# Fitting a minibinder to RelG

The surface this binder covers on the bacterial toxin RelG runs from an exposed strand across neighboring helices, mixing hydrophobic side chains with lysines and arginines. The 71-residue minibinder meets it with its third strand and its helix.

Target sequence: MAYKLRFAKSAIKDLTELDPPLVRAILRYLHQHVEMSDNPRVEGKALKGKLAEYWRYRIGDYRVLCVIQDNILTVLVIKAGHRKDIYR

Starting binder: ENESEYRLRVKVKRKDNKAIITLTLYKDNKPVLTLELEVDKDDKKPIKKERKQMIEVLEKFADGTVYVEFQ

This is the structural model for those sequences.
Amino acid sequence: MAYKLRFAKSAIKDLTELDPPLVRAILRYLHQHVEMSDNPRVEGKALKGKLAEYWRYRIGDYRVLCVIQDNILTVLVIKAGHRKDIYR
Amino acid sequence: ENESEYRLRVKVKRKDNKAIITLTLYKDNKPVLTLELEVDKDDKKPIKKERKQMIEVLEKFADGTVYVEFQ
Repeated sequence: MAYKLRFAKSAIKDLTELDPPLVRAILRYLHQHVEMSDNPRVEGKALKGKLAEYWRYRIGDYRVLCVIQDNILTVLVIKAGHRKDIYR
Repeated sequence: ENESEYRLRVKVKRKDNKAIITLTLYKDNKPVLTLELEVDKDDKKPIKKERKQMIEVLEKFADGTVYVEFQ
């Protein structure tokens, strides 16, 4: 049972600020691990503390923060950015 | 030399107090990527900015010429 991939406005804005090769890598990763997979949690990890509601994927030096909504089978992407910038 | 051509289909559905903007990118008549954004329509704001940003993202993904078709 595959999950639907959705983006928040903040994530779309983040992607417009990245260079095309990075955008391609991130979008291909998300398609493969969310839309083509039965389990969006095979890769990535749950964050802790103030960010405990978020799931994090890692693509090279970049990070993608999501909310996994199991009740509606949806992964909502919230942020995408370089590891040094993503948690600020 | 890089003559890749893509077609981008834009669909907007409005339901309740939300709009769902769906962009599907096609190459050789096959869908290769779908980008879906949900926006709150309670304030009845135009969606042009969100749509433009989504097109921008897909143009970066395509790495070629993108022909946009609205539905």

All structures and outcomes here come from a structure prediction model, and real binding may differ. Each trial makes replacements in the reference, the best binder so far.

## The strand and the helix

What happens with aspartate in place of Glu36 and tryptophan in place of Leu37, both on the binder's strand? The design is predicted to bind far worse. Glu36 has a salt bridge to target Arg6 and a backbone hydrogen bond to target Phe7, while Leu37 rests against target Ala8 and Lys9. The variant cannot be placed reliably, perhaps because tryptophan crowds the paired strands.

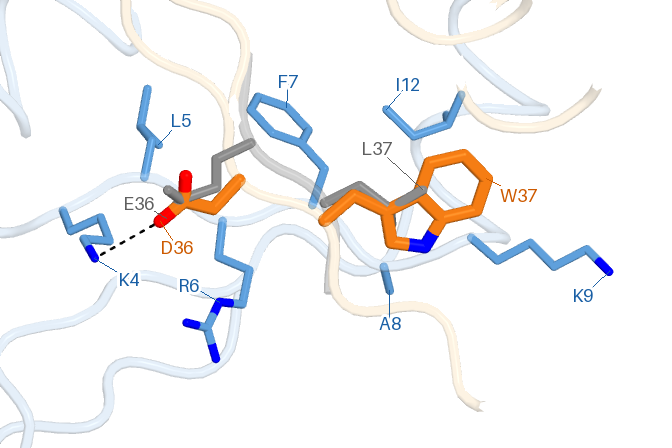
Aspartate in place of Glu36 and tryptophan in place of Leu37 near target Arg6 and Ala8, with old side chains gray, new ones orange and target residues blue. In every panel, a dashed line is a polar contact in that particular model; the discussion ignores those that don't recur across predictions.

How about leucine in place of Ile20, on the second strand, and isoleucine in place of Glu36? Predicted binding is about the same, so the reference stays. Position 36 loses its salt bridge, but both new side chains touch target Arg6, and binder Glu38 gains a backbone hydrogen bond to target Phe7. These effects may cancel.

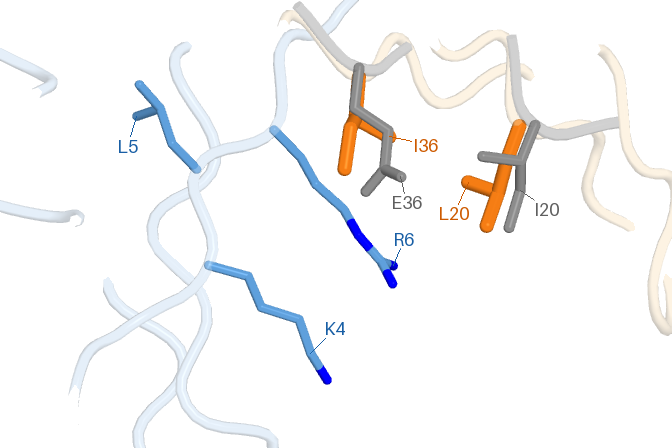
Leucine in place of Ile20 and isoleucine in place of Glu36, beside target Arg6.

What comes of tryptophan in place of Glu38 and methionine in place of Phe61? This is expected to be a much weaker binder. Glu38 pairs with target Arg6, and Phe61, on the helix, lies against target Arg24, Leu27 and Arg28. Losing either the charge or the ring could explain why no dependable complex emerges.

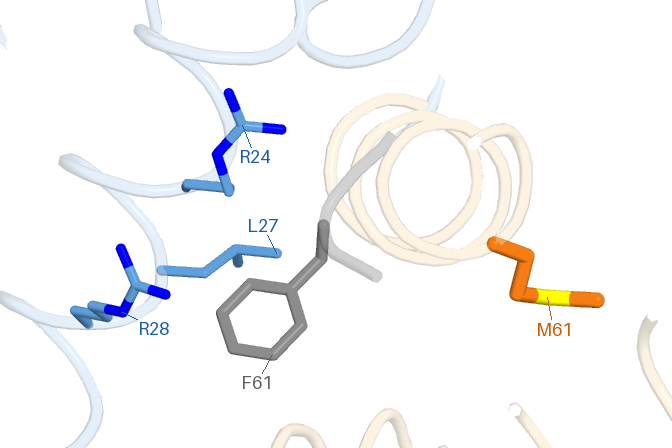
Methionine in place of Phe61, overlaid on the reference pose near target Arg24, Leu27 and Arg28.

And proline in place of Glu38, aspartate in place of Glu56 and leucine in place of Lys60? Together they are expected to hurt badly, and the binder's position becomes uncertain. Glu56 only grazes target Thr16, but Lys60 hydrogen-bonds to the target backbone at Thr16 and Leu18, which a leucine side chain cannot do. Proline may also distort the strand.

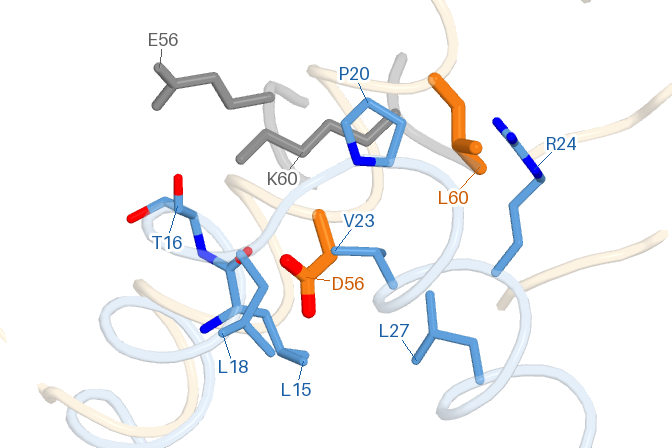
Leucine in place of Lys60 and aspartate in place of Glu56, overlaid on the reference pose near target Thr16 and Leu18.

How does the helix take isoleucine in place of Lys60 and leucine in place of Phe61? Predicted binding is far worse, with no trustworthy placement. Besides its hydrogen bonds, Lys60 lays its long chain against target Pro20 and Val23. Shorter, branched side chains probably match neither that reach nor the broad face of Phe61.

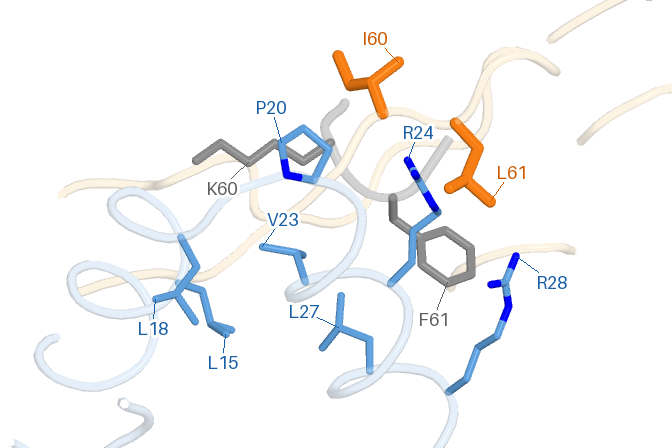
Isoleucine in place of Lys60 and leucine in place of Phe61, overlaid on the reference pose near target Val23 and Leu27.

What about glutamine in place of Glu36 and asparagine in place of Gln53? They are expected to make little difference and are not kept. A hydrogen bond to target Arg6 stands in for the salt bridge, and the shorter Asn53 still reaches target Thr16.

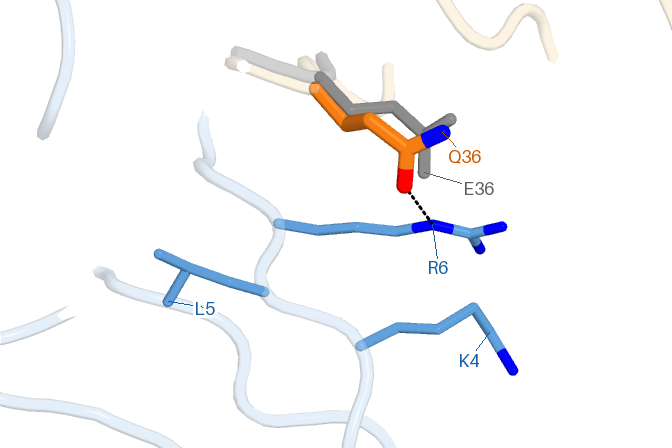
Glutamine in place of Glu36, beside target Lys4 and Arg6.

## Around target Lys9 and Leu27

What follows from serine in place of Lys41, in a loop, and tryptophan in place of Glu50, on the helix? The result is expected to be a stronger binder and becomes the reference. Glu50 forms a salt bridge with target Lys9, whereas Trp50 spreads across target Lys9, Ile12 and Lys13, whose hydrocarbon portions suit a large ring. Binder Val32 and Lys60 also gain hydrogen bonds, to target His31 and Leu15 respectively. Position 41 makes no lasting contact either way, so tryptophan is the likelier contributor, though it is not tested alone.

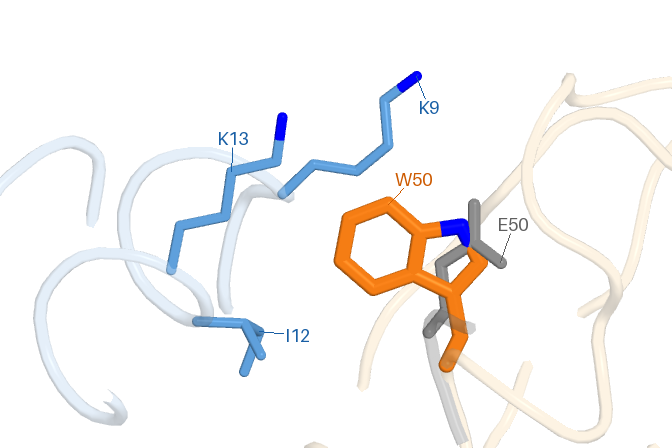
Tryptophan in place of Glu50, with target Lys9, Ile12 and Lys13.

How does this reference respond to tyrosine in place of Leu37 and isoleucine in place of Phe61? It is predicted to bind much worse, and its docking is unclear. Tyrosine may be too bulky beside target Ala8 and Lys9, while isoleucine may cover too little around target Leu27.

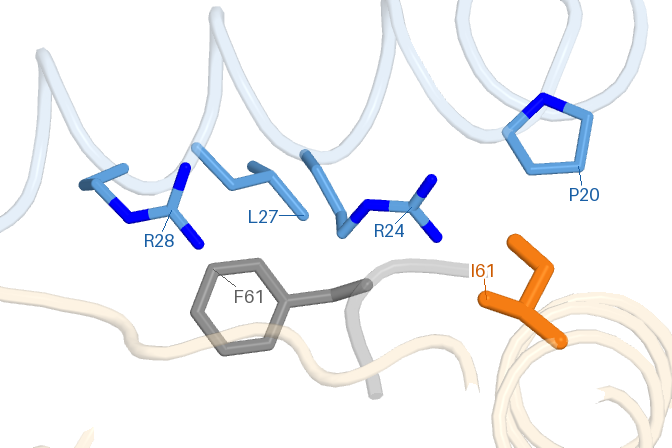
Isoleucine in place of Phe61, overlaid on the reference pose near target Arg24, Leu27 and Arg28.

What of tyrosine in place of Leu33, glutamine in place of Asp43 and leucine in place of Val57? These are expected to hurt severely. In the reference, Leu33 touches target Leu27 and His31, the loop's Asp43 pairs with target Lys9, and Val57 sits against target Leu15 and Thr16. Crowding or lost charge could be responsible, but the new contacts are too uncertain to tell.

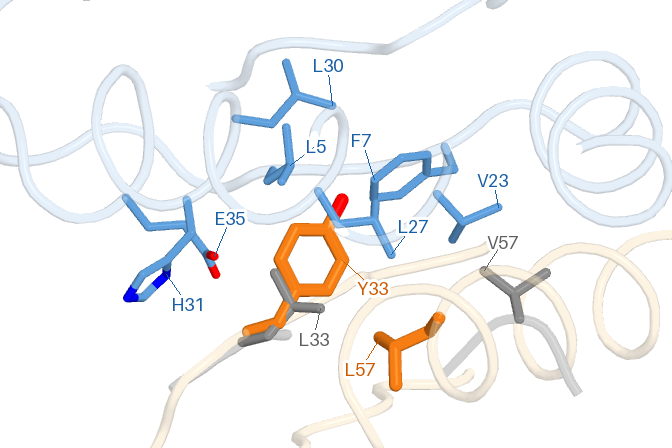
Tyrosine in place of Leu33 and leucine in place of Val57, overlaid on the reference pose near target Leu27 and His31.

How does the strand fare with alanine in place of Leu33, isoleucine in place of Glu36 and valine in place of Leu37? A far weaker binder is expected, with no reliable fit. Isoleucine at 36 is tolerated in an earlier trial, so suspicion falls on trimming the leucines that meet target Leu27, His31, Ala8 and Lys9.

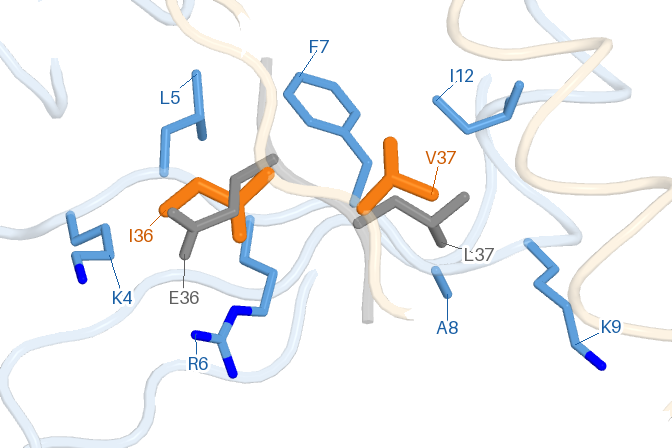
Isoleucine in place of Glu36 and valine in place of Leu37, near target Arg6, Ala8 and Lys9.

## The patch at target Phe7 and Ile12

What if the binder has glycine in place of Leu35, alanine in place of Val57 and serine in place of Asp63? It is predicted to bind far worse, in no clear orientation. Asp63, in a loop, has no persistent target partner, but Leu35 covers target Phe7 and Ile12. Shrinking both Leu35 and Val57 probably hollows out the interface.

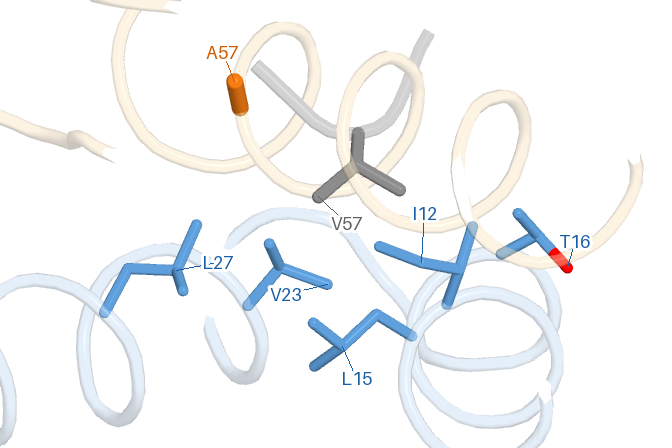
Alanine in place of Val57, overlaid on the reference pose near target Leu15 and Thr16.

What does valine in place of both Leu35 and Glu36 do? It is expected to hurt. Val35 still touches target Phe7 but no longer reaches target Ile12. Val36 keeps the backbone hydrogen bond but gives up this reference's salt bridges to target Lys4 and Arg6. Either loss may contribute.

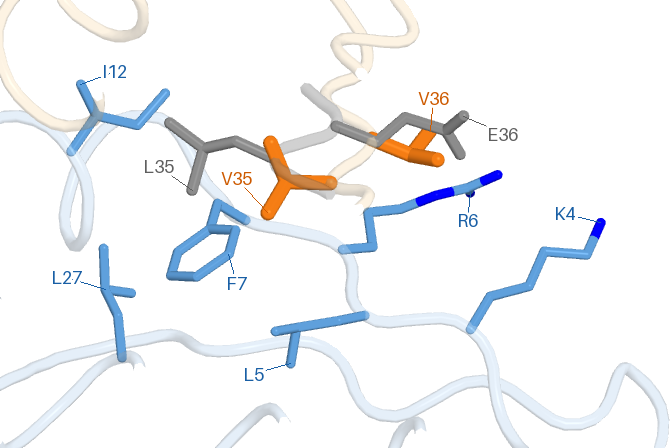
Valine in place of Leu35 and Glu36, near target Arg6, Phe7 and Ile12.

And phenylalanine in place of Leu35, with serine in place of Val57? This design is expected to be a much weaker binder, and its pose is unresolved. The ring may overfill the space by target Phe7, while polar serine may poorly match target Leu15.

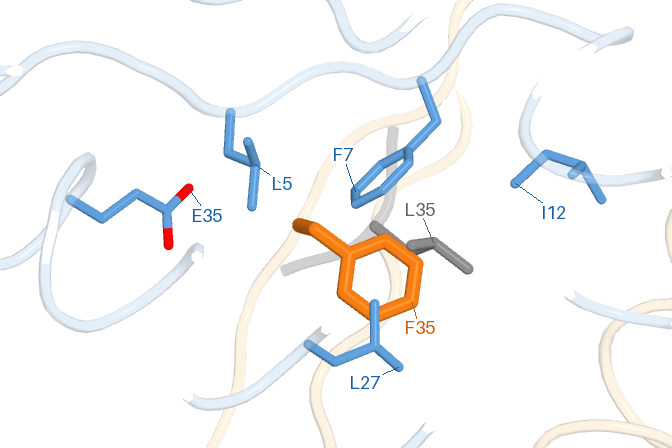
Phenylalanine in place of Leu35, among target Phe7, Ile12 and Leu27.

Where do methionine in place of Leu35, leucine in place of Val39 and glutamate in place of Lys60 lead? Predicted binding is far worse. Met35 trades target Ile12 for target Leu27, and Leu39 only brushes target Lys9. Glu60 loses all of lysine's hydrogen bonds and touches only target Pro20, plausibly because a carboxylate cannot donate to backbone carbonyls. Binder Asp43 also loses its salt bridge, and binder Trp50 its contact with target Lys13.

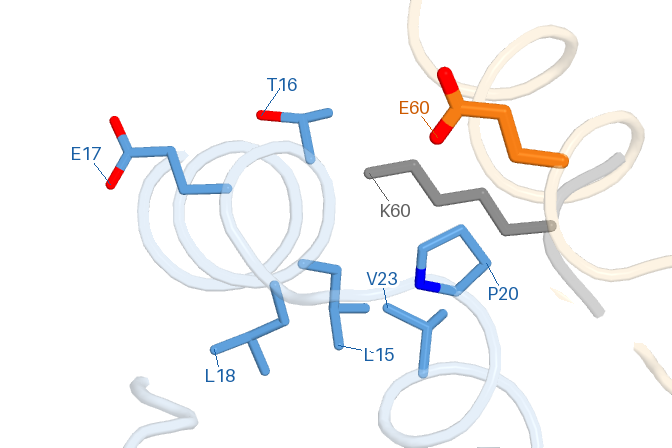
Glutamate in place of Lys60, near target Thr16, Leu18 and Pro20.

## Beside target Arg6 and Thr16

What results from isoleucine in place of Glu36, glutamate in place of Pro46 and leucine in place of Gln53? The design is predicted to bind better, and all three carry forward. Ile36 gives up the salt bridges but leans on target Arg6, Glu46 just reaches target Lys9, and Leu53 keeps the contact with target Thr16. Meanwhile, binder Leu35 loses target Ile12, and binder Val39 and Asp43 lose their interactions with target Lys9. The contacts do not explain the gain, though leucine may suit threonine's methyl group.

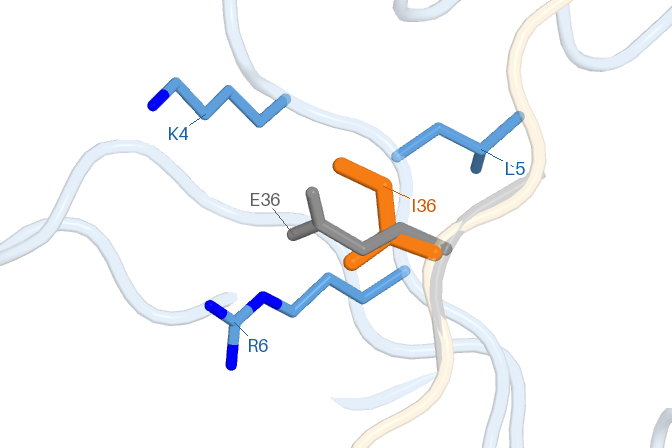
Isoleucine in place of Glu36, beside target Lys4 and Arg6.

What changes with glutamine in place of Val32 and aspartate in place of Glu38? Predicted binding holds about level, and the reference stays. Position 32 still skims target His31, and the shorter acid retains the salt bridge to target Arg6.

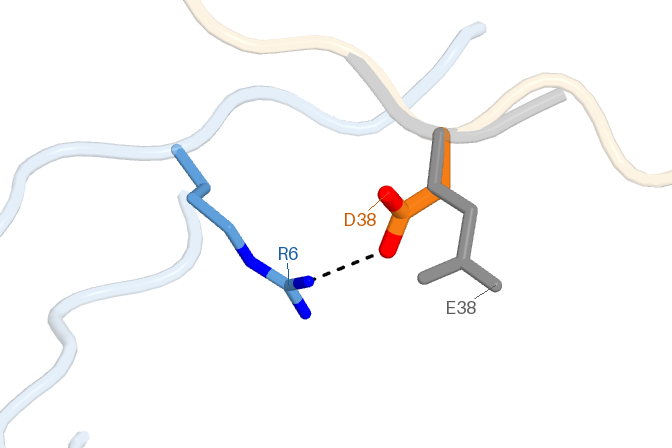
Aspartate in place of Glu38, beside target Arg6.

## The whole interface

The best design, expected to be a stronger binder than the starting one, carries Ile36, Ser41, Glu46, Trp50 and Leu53. Its interface is modelled with confidence.

Final binder: ENESEYRLRVKVKRKDNKAIITLTLYKDNKPVLTLILEVDSDDKKEIKKWRKLMIEVLEKFADGTVYVEFQ

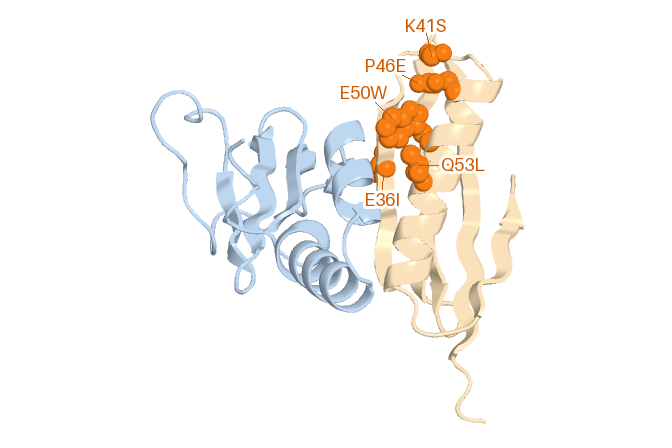
The final complex, with RelG pale blue, the binder pale orange and side chains that differ from the start as orange spheres.

The predictions favor a binder strand that pairs with the backbone of target Phe7 and carries leucines at 33, 35 and 37. Position 36 accepts glutamate, glutamine or isoleucine, while either acid at 38 can engage target Arg6.

On the binder's helix, they favor tryptophan at 50 and hydrophobic Leu53, Met54 and Val57 along the target's Ile12, Leu15 and Thr16. They also favor Lys60 for bonding to the target backbone and Phe61 for covering target Leu27.

They argue against resizing the strand leucines or Val57, putting proline or tryptophan at 38, and replacing Lys60 or Phe61, although each warning rests on replacements made in combination.